Q: How can a nanobody grip a site where strands and a helix mix greasy side chains with charged ones, and every polar group it covers must give up water? The target is bacterial holo-[acyl-carrier-protein] synthase.

Target sequence: MLGIDMVNVERIELAIKRRERFLYRVFSPEEIEEVKNRKKFYEALAGKFACKEAVIKALGGGLSPKDISVMHREDGSPYIILSDRARKKFESFMVNSIVVSISHDGGFAIAVAMLEKEVI

Starting nanobody: QVQLVETGGGLVQTGGSLRLSCKASGRIDDDFEFGWFRQAPGKERDFVAKIEWGDGSTTYADSVKGRFTISRDNASNMVYLLMNNLKPEDTAVYYCAAWDYRSPNPGIIKYRIYWGQGTQVTVSS

This is the structural model for those sequences.
């Protein structure tokens, strides 16, 4: 299963400025806290959103953005946390990993997600 | 690669206690979480508890809070689940799980979960 999503940073910024509730409907408190003081706040949120949407597509849909949390460790390396709903969908594919690649360029964030099965 | 082996399951009466153990082999570091799940007959595998390998922070399912305790021993690569005040509804196969959050490169995420083979816990009336 594959998913791809491309997110316009300006459109994320406008959506949040028009309706702050969008921020809290899409991102967890932990995700918001992680980036709230960054100079590139909206770019960071766009990257998280692209990642969430790509993973949701790879899992066959039927999930919300909050089912996939995109976090970073202190060294800046990214990881994802799946809700119980998302984990159960993941397990239904009889796979053992998700790989995501994220890139930013030209006012866009793009993410590609792929499910992998490790052969025993 | 990480391999997980559970031990400590068995038959116990309602109100009793049992301690499950999970031995992890392979390279383990602070970018790991470990947890316990359970699967009753005819049901999906449900979350029970998890622990951050690095700082020891724990999270529990509401159904087991106050009765179950997850712990770890970093030196021996062991994860434990102490189950107190057991009830018939706790009857299930219990699985140890490991989340490996290590990233190979900036901008790349690899979500990886390893499972043990499970150990049966049966709580009789």
């Amino acid at each position: 299963m594959l998913g791809i999503d491309m997110v316009n940073v300006e459109r994320i910024e406008l959506a949040i400025k028009r309706r702050e509730r969008f921020l809290y409907r899409v991102f967890s408190p932990e995700e918001i806290e992680e980036v709230k003081n960054r100079k590139k706040f909206y770019e960071a949120l766009a990257g998280k959103f692209a990642c969430k949407e790509a993973v949701i597509k790879a899992l066959g849909g039927g999930l919300s953005p909050k089912d996939i949390s995109v976090m970073h460790r202190e060294d800046g390396s990214p990881y994802i946390i799946l809700s119980d709903r998302a984990r159960k969908k993941f397990e239904s594919f009889m796979v053992n990993s998700i790989v995501v690649s994220i890139s930013h360029d030209g006012g866009f964030a793009i993410a590609v997600a792929m499910l992998e099965k490790e052969v025993i | 690669q990480v391999q997980l082996v559970e031990t400590g399951g068995g038959l116990v009466q309602t109100g009793g206690s049992l301690r499950l153990s999970c031995k992890a082999s392979g390279r383990i570091d602070d970018d790991f979480e470990f947890g316990w799940f359970r699967q009753a007959p005819g049901k999906e595998r449900d979350f029970v508890a998890k622990i951050e390998w690095g700082d020891g922070s724990t999270t529990y399912a509401d159904s087991v809070k106050g009765r179950f305790t997850i712990s770890r021993d970093n030196a021996s690569n062991m994860v434990y689940l102490l189950m107190n005040n057991l009830k018939p509804e706790d009857t299930a196969v219990y699985y140890c799980a490991a989340w490996d959050y290590r990233s190979p490169n900036p901008g790349i995420i690899k979500y990886r979960i390893y499972w043990g083979q499970g150990t049966q816990v049966t709580v009789s009336s």

A: It has to bury nonpolar surface while finding partners for those polar groups. Every structure and outcome here is computed rather than measured. Numbering runs sequentially along each chain, not by an antibody scheme, and each mutant is compared with the parent, the best design so far.

Q: After changing Arg112 to Tyr in the CDR3 loop, how well does the nanobody bind?

A: Less well, by prediction. Arginine rests against target Ser97, whereas tyrosine finds no lasting partner and the binder shifts position. Arg112 stays.

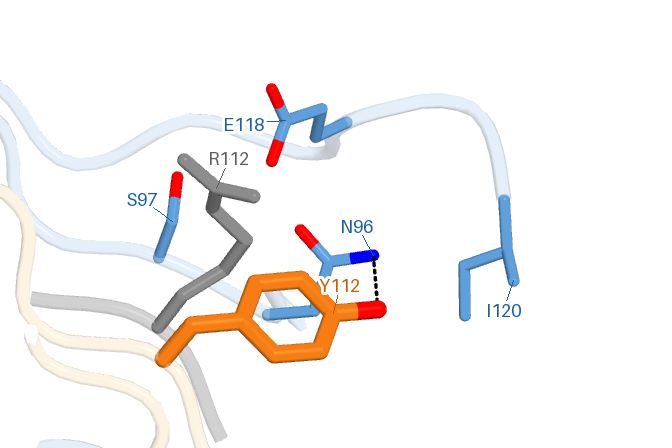
Arg112 to Tyr, with the old side chain gray, the new one orange and target Asn96, Ser97, Glu118 and Ile120 blue. Only one of the repeated predictions is pictured each time, with dashes for its possible hydrogen bonds; the discussion ignores those that don't recur across predictions.

Q: Is Asp31 to Thr, in CDR1, an upgrade or a downgrade?

A: A predicted sideways move, so the parent stands. Threonine still touches target Arg73 but lacks aspartate's salt bridge to it, which suggests that this charge pair brings little net benefit.

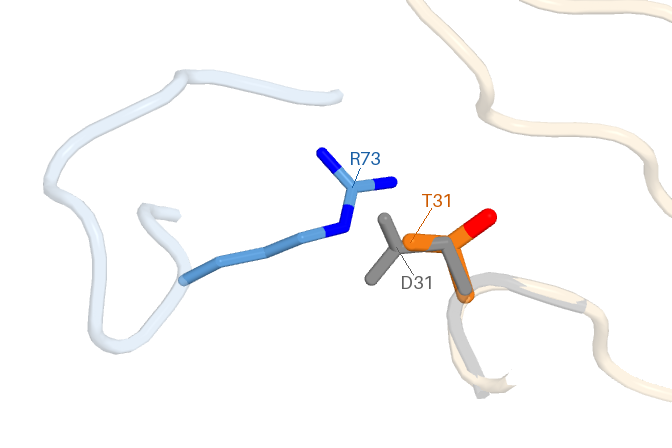
Asp31 to Thr beside target Arg73.

Q: Is complex formation favoured or disfavoured by Asp31 to Ala?

A: Favoured in the model, and this mutant becomes the parent. Alanine gives up the salt bridge and only grazes target Arg73. The contacts don't explain the gain, though a small nonpolar group may cost less to dehydrate than aspartate or threonine.

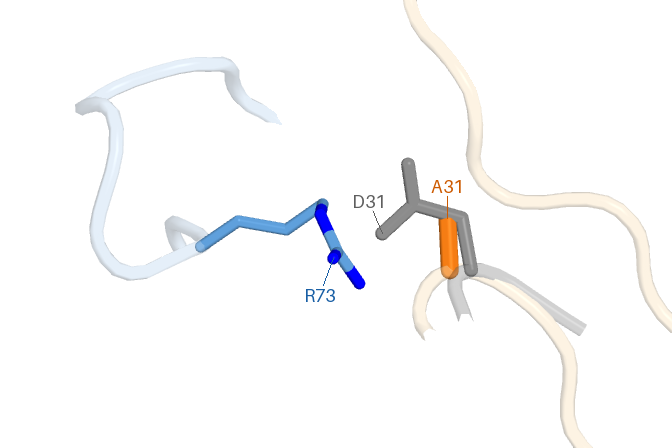
Asp31 to Ala beside target Arg73.

Q: How does binding fare with Ile108 to Pro, in CDR3?

A: It is predicted to be far weaker. Isoleucine lies against target Ser101, while proline meets Val99. Binder Ser103 gains a hydrogen bond to the backbone of target Pro78, and binder Ile109 reaches target Ile102, but these don't compensate. Proline's restricted backbone may distort the loop where it follows the target strand.

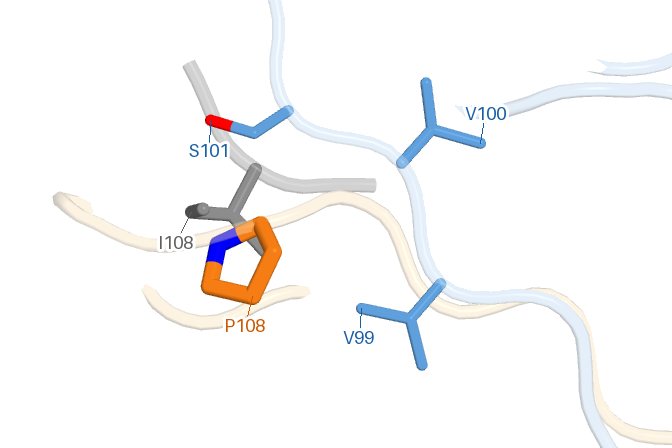
Ile108 to Pro near target Val99, Val100 and Ser101.

Q: Is Tyr101 to His, also in CDR3, a step up or down?

A: A predicted step up, and it is carried forward. Both rings sit against target Tyr79, and binder Lys110 loses some packing against target Glu118. The smaller ring may fit more comfortably, but the contacts offer no clear reason.

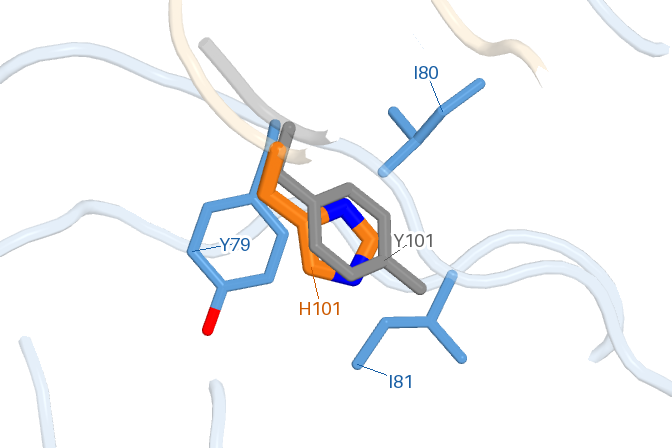
Tyr101 to His near target Tyr79, Ile80 and Ile81.

Q: Does Lys50 to Arg, in CDR2, favour or disfavour the complex?

A: It strongly disfavours it in the model. Lysine just brushes target Ile81, and arginine makes no steady contact. So small a loss hardly explains the drop; perhaps the bulkier guanidinium group disturbs the binder's own loops.

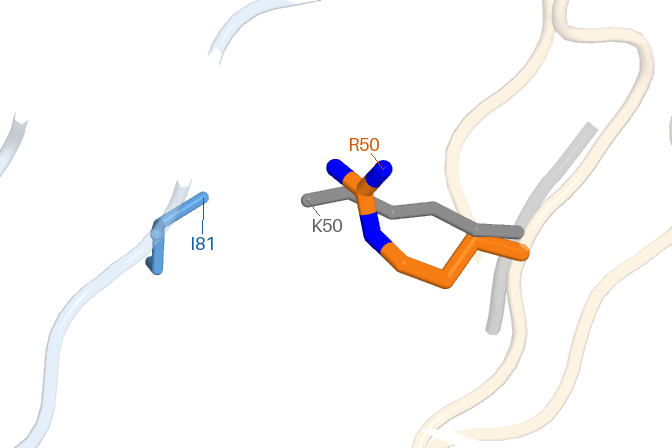
Lys50 to Arg near target Ile81.

Q: After Arg112 to Phe, how well does it bind?

A: The prediction is weaker binding. In this parent, Arg112 forms a salt bridge with target Glu118. Phenylalanine leans on target Asn96 and Ser97 instead, apparently a poor trade for the charge pair.

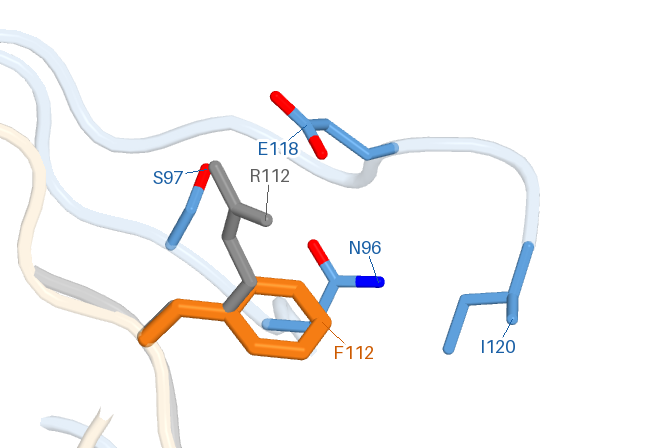
Arg112 to Phe among target Asn96, Ser97, Glu118 and Ile120.

Q: Is Tyr111 to Arg, in CDR3, an upgrade or a downgrade?

A: A large predicted downgrade. Tyrosine nestles among target Ile80, Leu82, Phe90 and Ile98, and its backbone hydrogen-bonds to that of Ile98. With arginine, the binder cannot be placed reliably, plausibly because this greasy pocket needs a ring to fill it and offers a charge no partner.

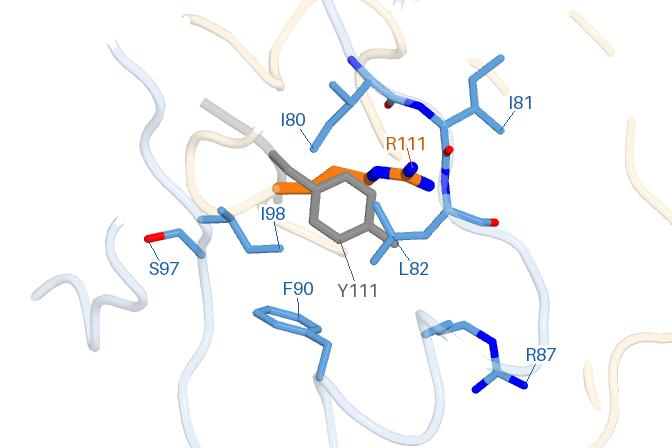
Tyr111 to Arg, laid onto the parent's pose, with target Ile80, Leu82, Phe90 and Ile98.

Q: Is the complex favoured or disfavoured by changing its neighbour Lys110 to Phe?

A: Heavily disfavoured, by prediction. Lysine forms a salt bridge with target Glu118, which phenylalanine cannot do. No dependable binding arrangement emerges, so the ring's contacts are unknown.

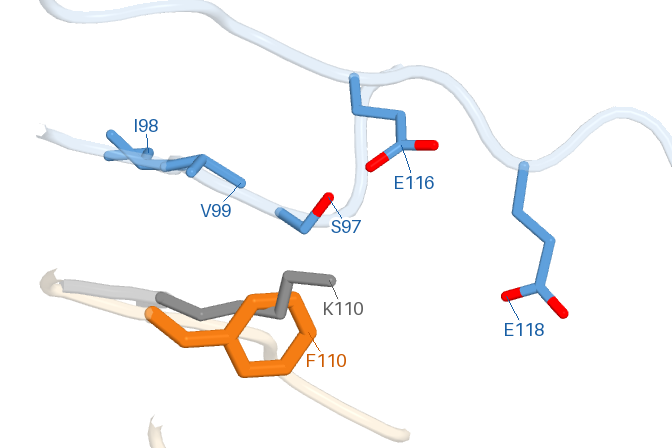
Lys110 to Phe near target Val99, Glu116 and Glu118.

Q: How well does it bind with Lys110 to Gln?

A: Much less well, the model suggests. Glutamine skims target Ile98 and Val99 and lacks the bridge to Glu118. Binder Arg112 gains contact with target Ser97, and a like-charge encounter between binder Arg45 and target Arg87 disappears, yet neither rescues it. With aromatic and neutral polar replacements both failing, the positive charge seems to matter.

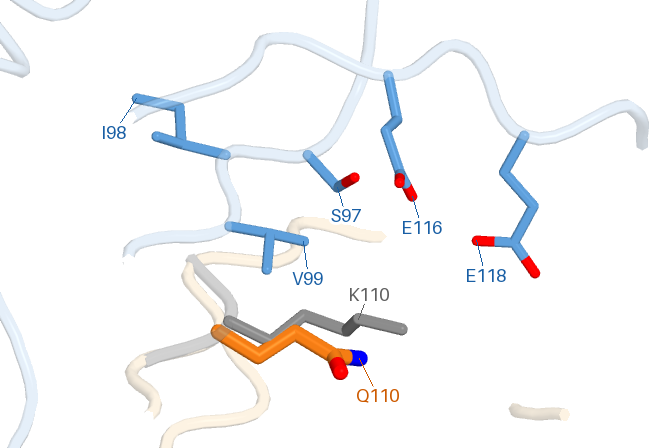
Lys110 to Gln near target Ile98, Val99 and Glu118.

Q: Is Arg112 to Trp a step up or down?

A: A long step down in predicted binding. Tryptophan spreads over target Ser97, Glu118 and Ile120 but forfeits the salt bridge. Binder Arg45 and Asp46 also lose their like-charge encounters with target Arg87 and Asp84, respectively, to no avail. All three aromatics trail arginine, suggesting that a flexible cation suits this spot.

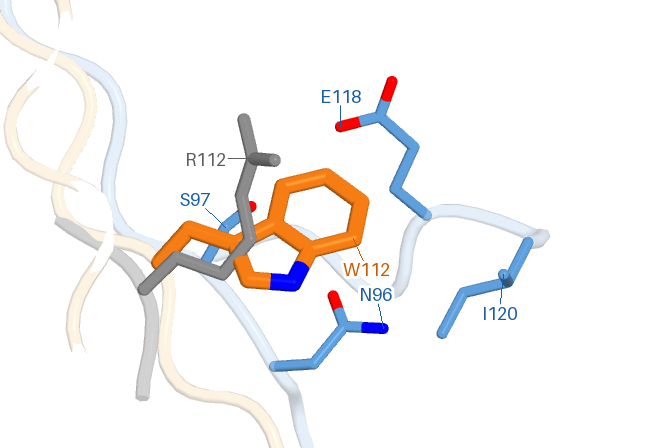
Arg112 to Trp among target Ser97, Glu118 and Ile120.

Q: Does Asn105 to Gly, in CDR3, favour or disfavour the complex?

A: It favours it in the model and joins the parent. Neither residue holds any steady contact with the target, but binder Ile113 now settles against target Arg87. Glycine allows backbone angles that other residues find costly, so it may help the loop seat itself.

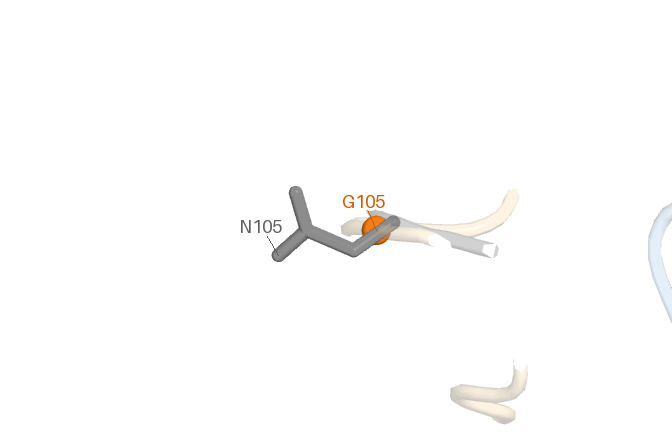
Asn105 to Gly, with no target residue close enough to be drawn.

Q: After Tyr111 to Ser, how does binding fare?

A: Far worse, by prediction, with no trustworthy placement of the binder. Serine is presumably too small and polar to replace the ring among target Ile80, Leu82, Phe90 and Ile98. Together with the arginine mutant, this argues for both bulk and nonpolar surface.

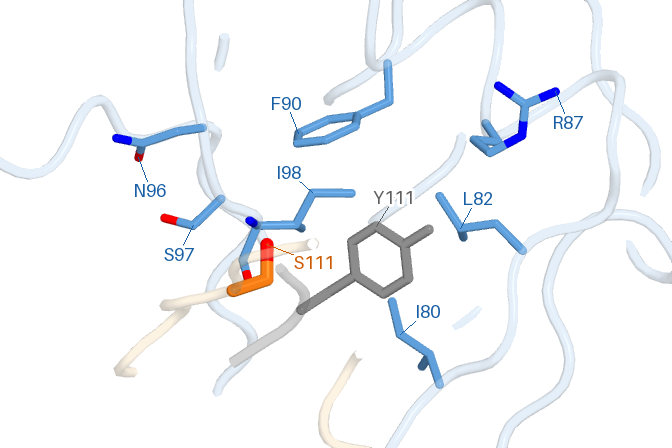
Tyr111 to Ser, laid onto the parent's pose, with target Ile80, Leu82, Phe90 and Ile98.

Q: Is Gly107 to Ala, in CDR3, an upgrade or a downgrade?

A: A steep predicted downgrade. The backbone hydrogen bond with target Ile102 survives, and binder Asp30 even gains a backbone hydrogen bond to target Arg73. The contacts leave the loss unexplained, although the added methyl could strain the loop.

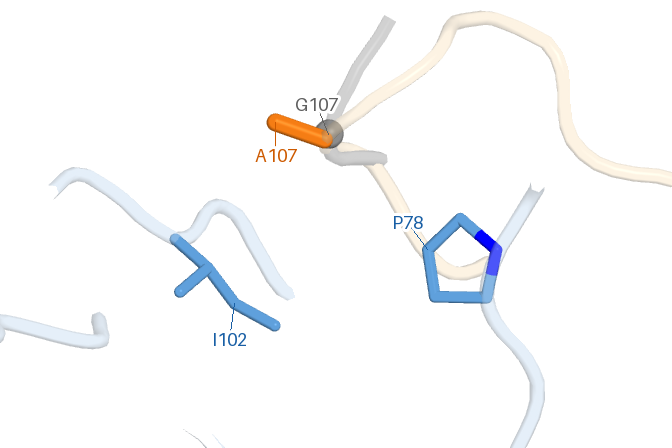
Gly107 to Ala near target Pro78 and Ile102.

Q: Is complex formation favoured or disfavoured by Ile109 to Asp, in the same loop?

A: Strongly disfavoured in the model. Isoleucine fits against target Pro78, Tyr79, Ile80 and Val100, and pairs its backbone with that of Val100. The aspartate mutant finds no convincing position, probably because burying a carboxylate in this nonpolar patch is costly.

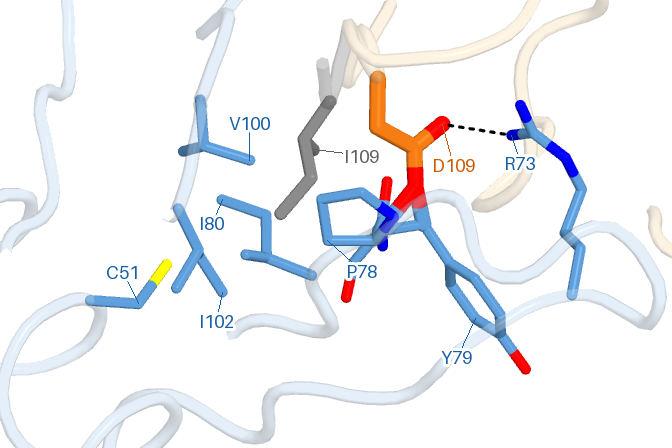
Ile109 to Asp among target Pro78, Tyr79, Ile80 and Val100.

Q: Which design comes out best overall?

A: The one combining Asp31 to Ala, Tyr101 to His and Asn105 to Gly. It is predicted to bind far better than the starting nanobody, and its interface is modelled with confidence.

Its sequence: QVQLVETGGGLVQTGGSLRLSCKASGRIDDAFEFGWFRQAPGKERDFVAKIEWGDGSTTYADSVKGRFTISRDNASNMVYLLMNNLKPEDTAVYYCAAWDHRSPGPGIIKYRIYWGQGTQVTVSS

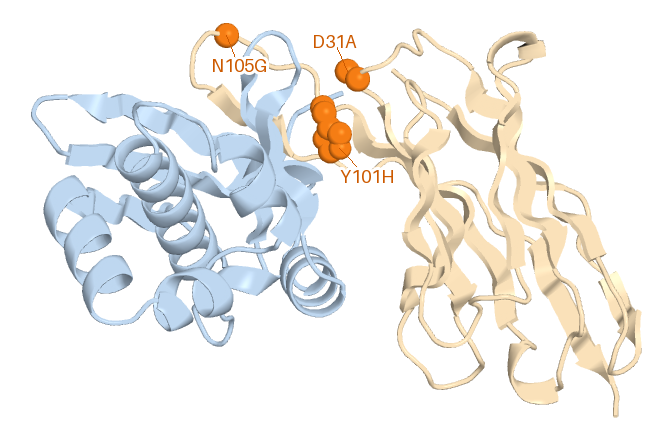
The final complex, with the target pale blue, the binder pale orange and the side chains that differ from the start as orange spheres.

Q: What does this target want from a binder?

A: The predictions favour a CDR3 that runs along the target's strand, with binder Gly107, Ile109 and Tyr111 pairing their backbones with target Ile102, Val100 and Ile98. They call for a hydrophobic side chain at binder position 109, an aromatic ring at 111, and positive charges at 110 and 112 facing target Glu118.

Around that core, binder Phe37 and Ile113 rest on target Arg87 in the helix, while framework Glu44 and Asp46 form salt bridges with target Lys88. Smaller residues are preferred at three binder positions: alanine at 31, histidine at 101 and glycine at 105.

The predictions argue against aspartate at 109, arginine or serine at 111, and neutral replacements at 110 or 112. They also discourage proline at 108, and even the seemingly mild choices of alanine at 107 and arginine at 50.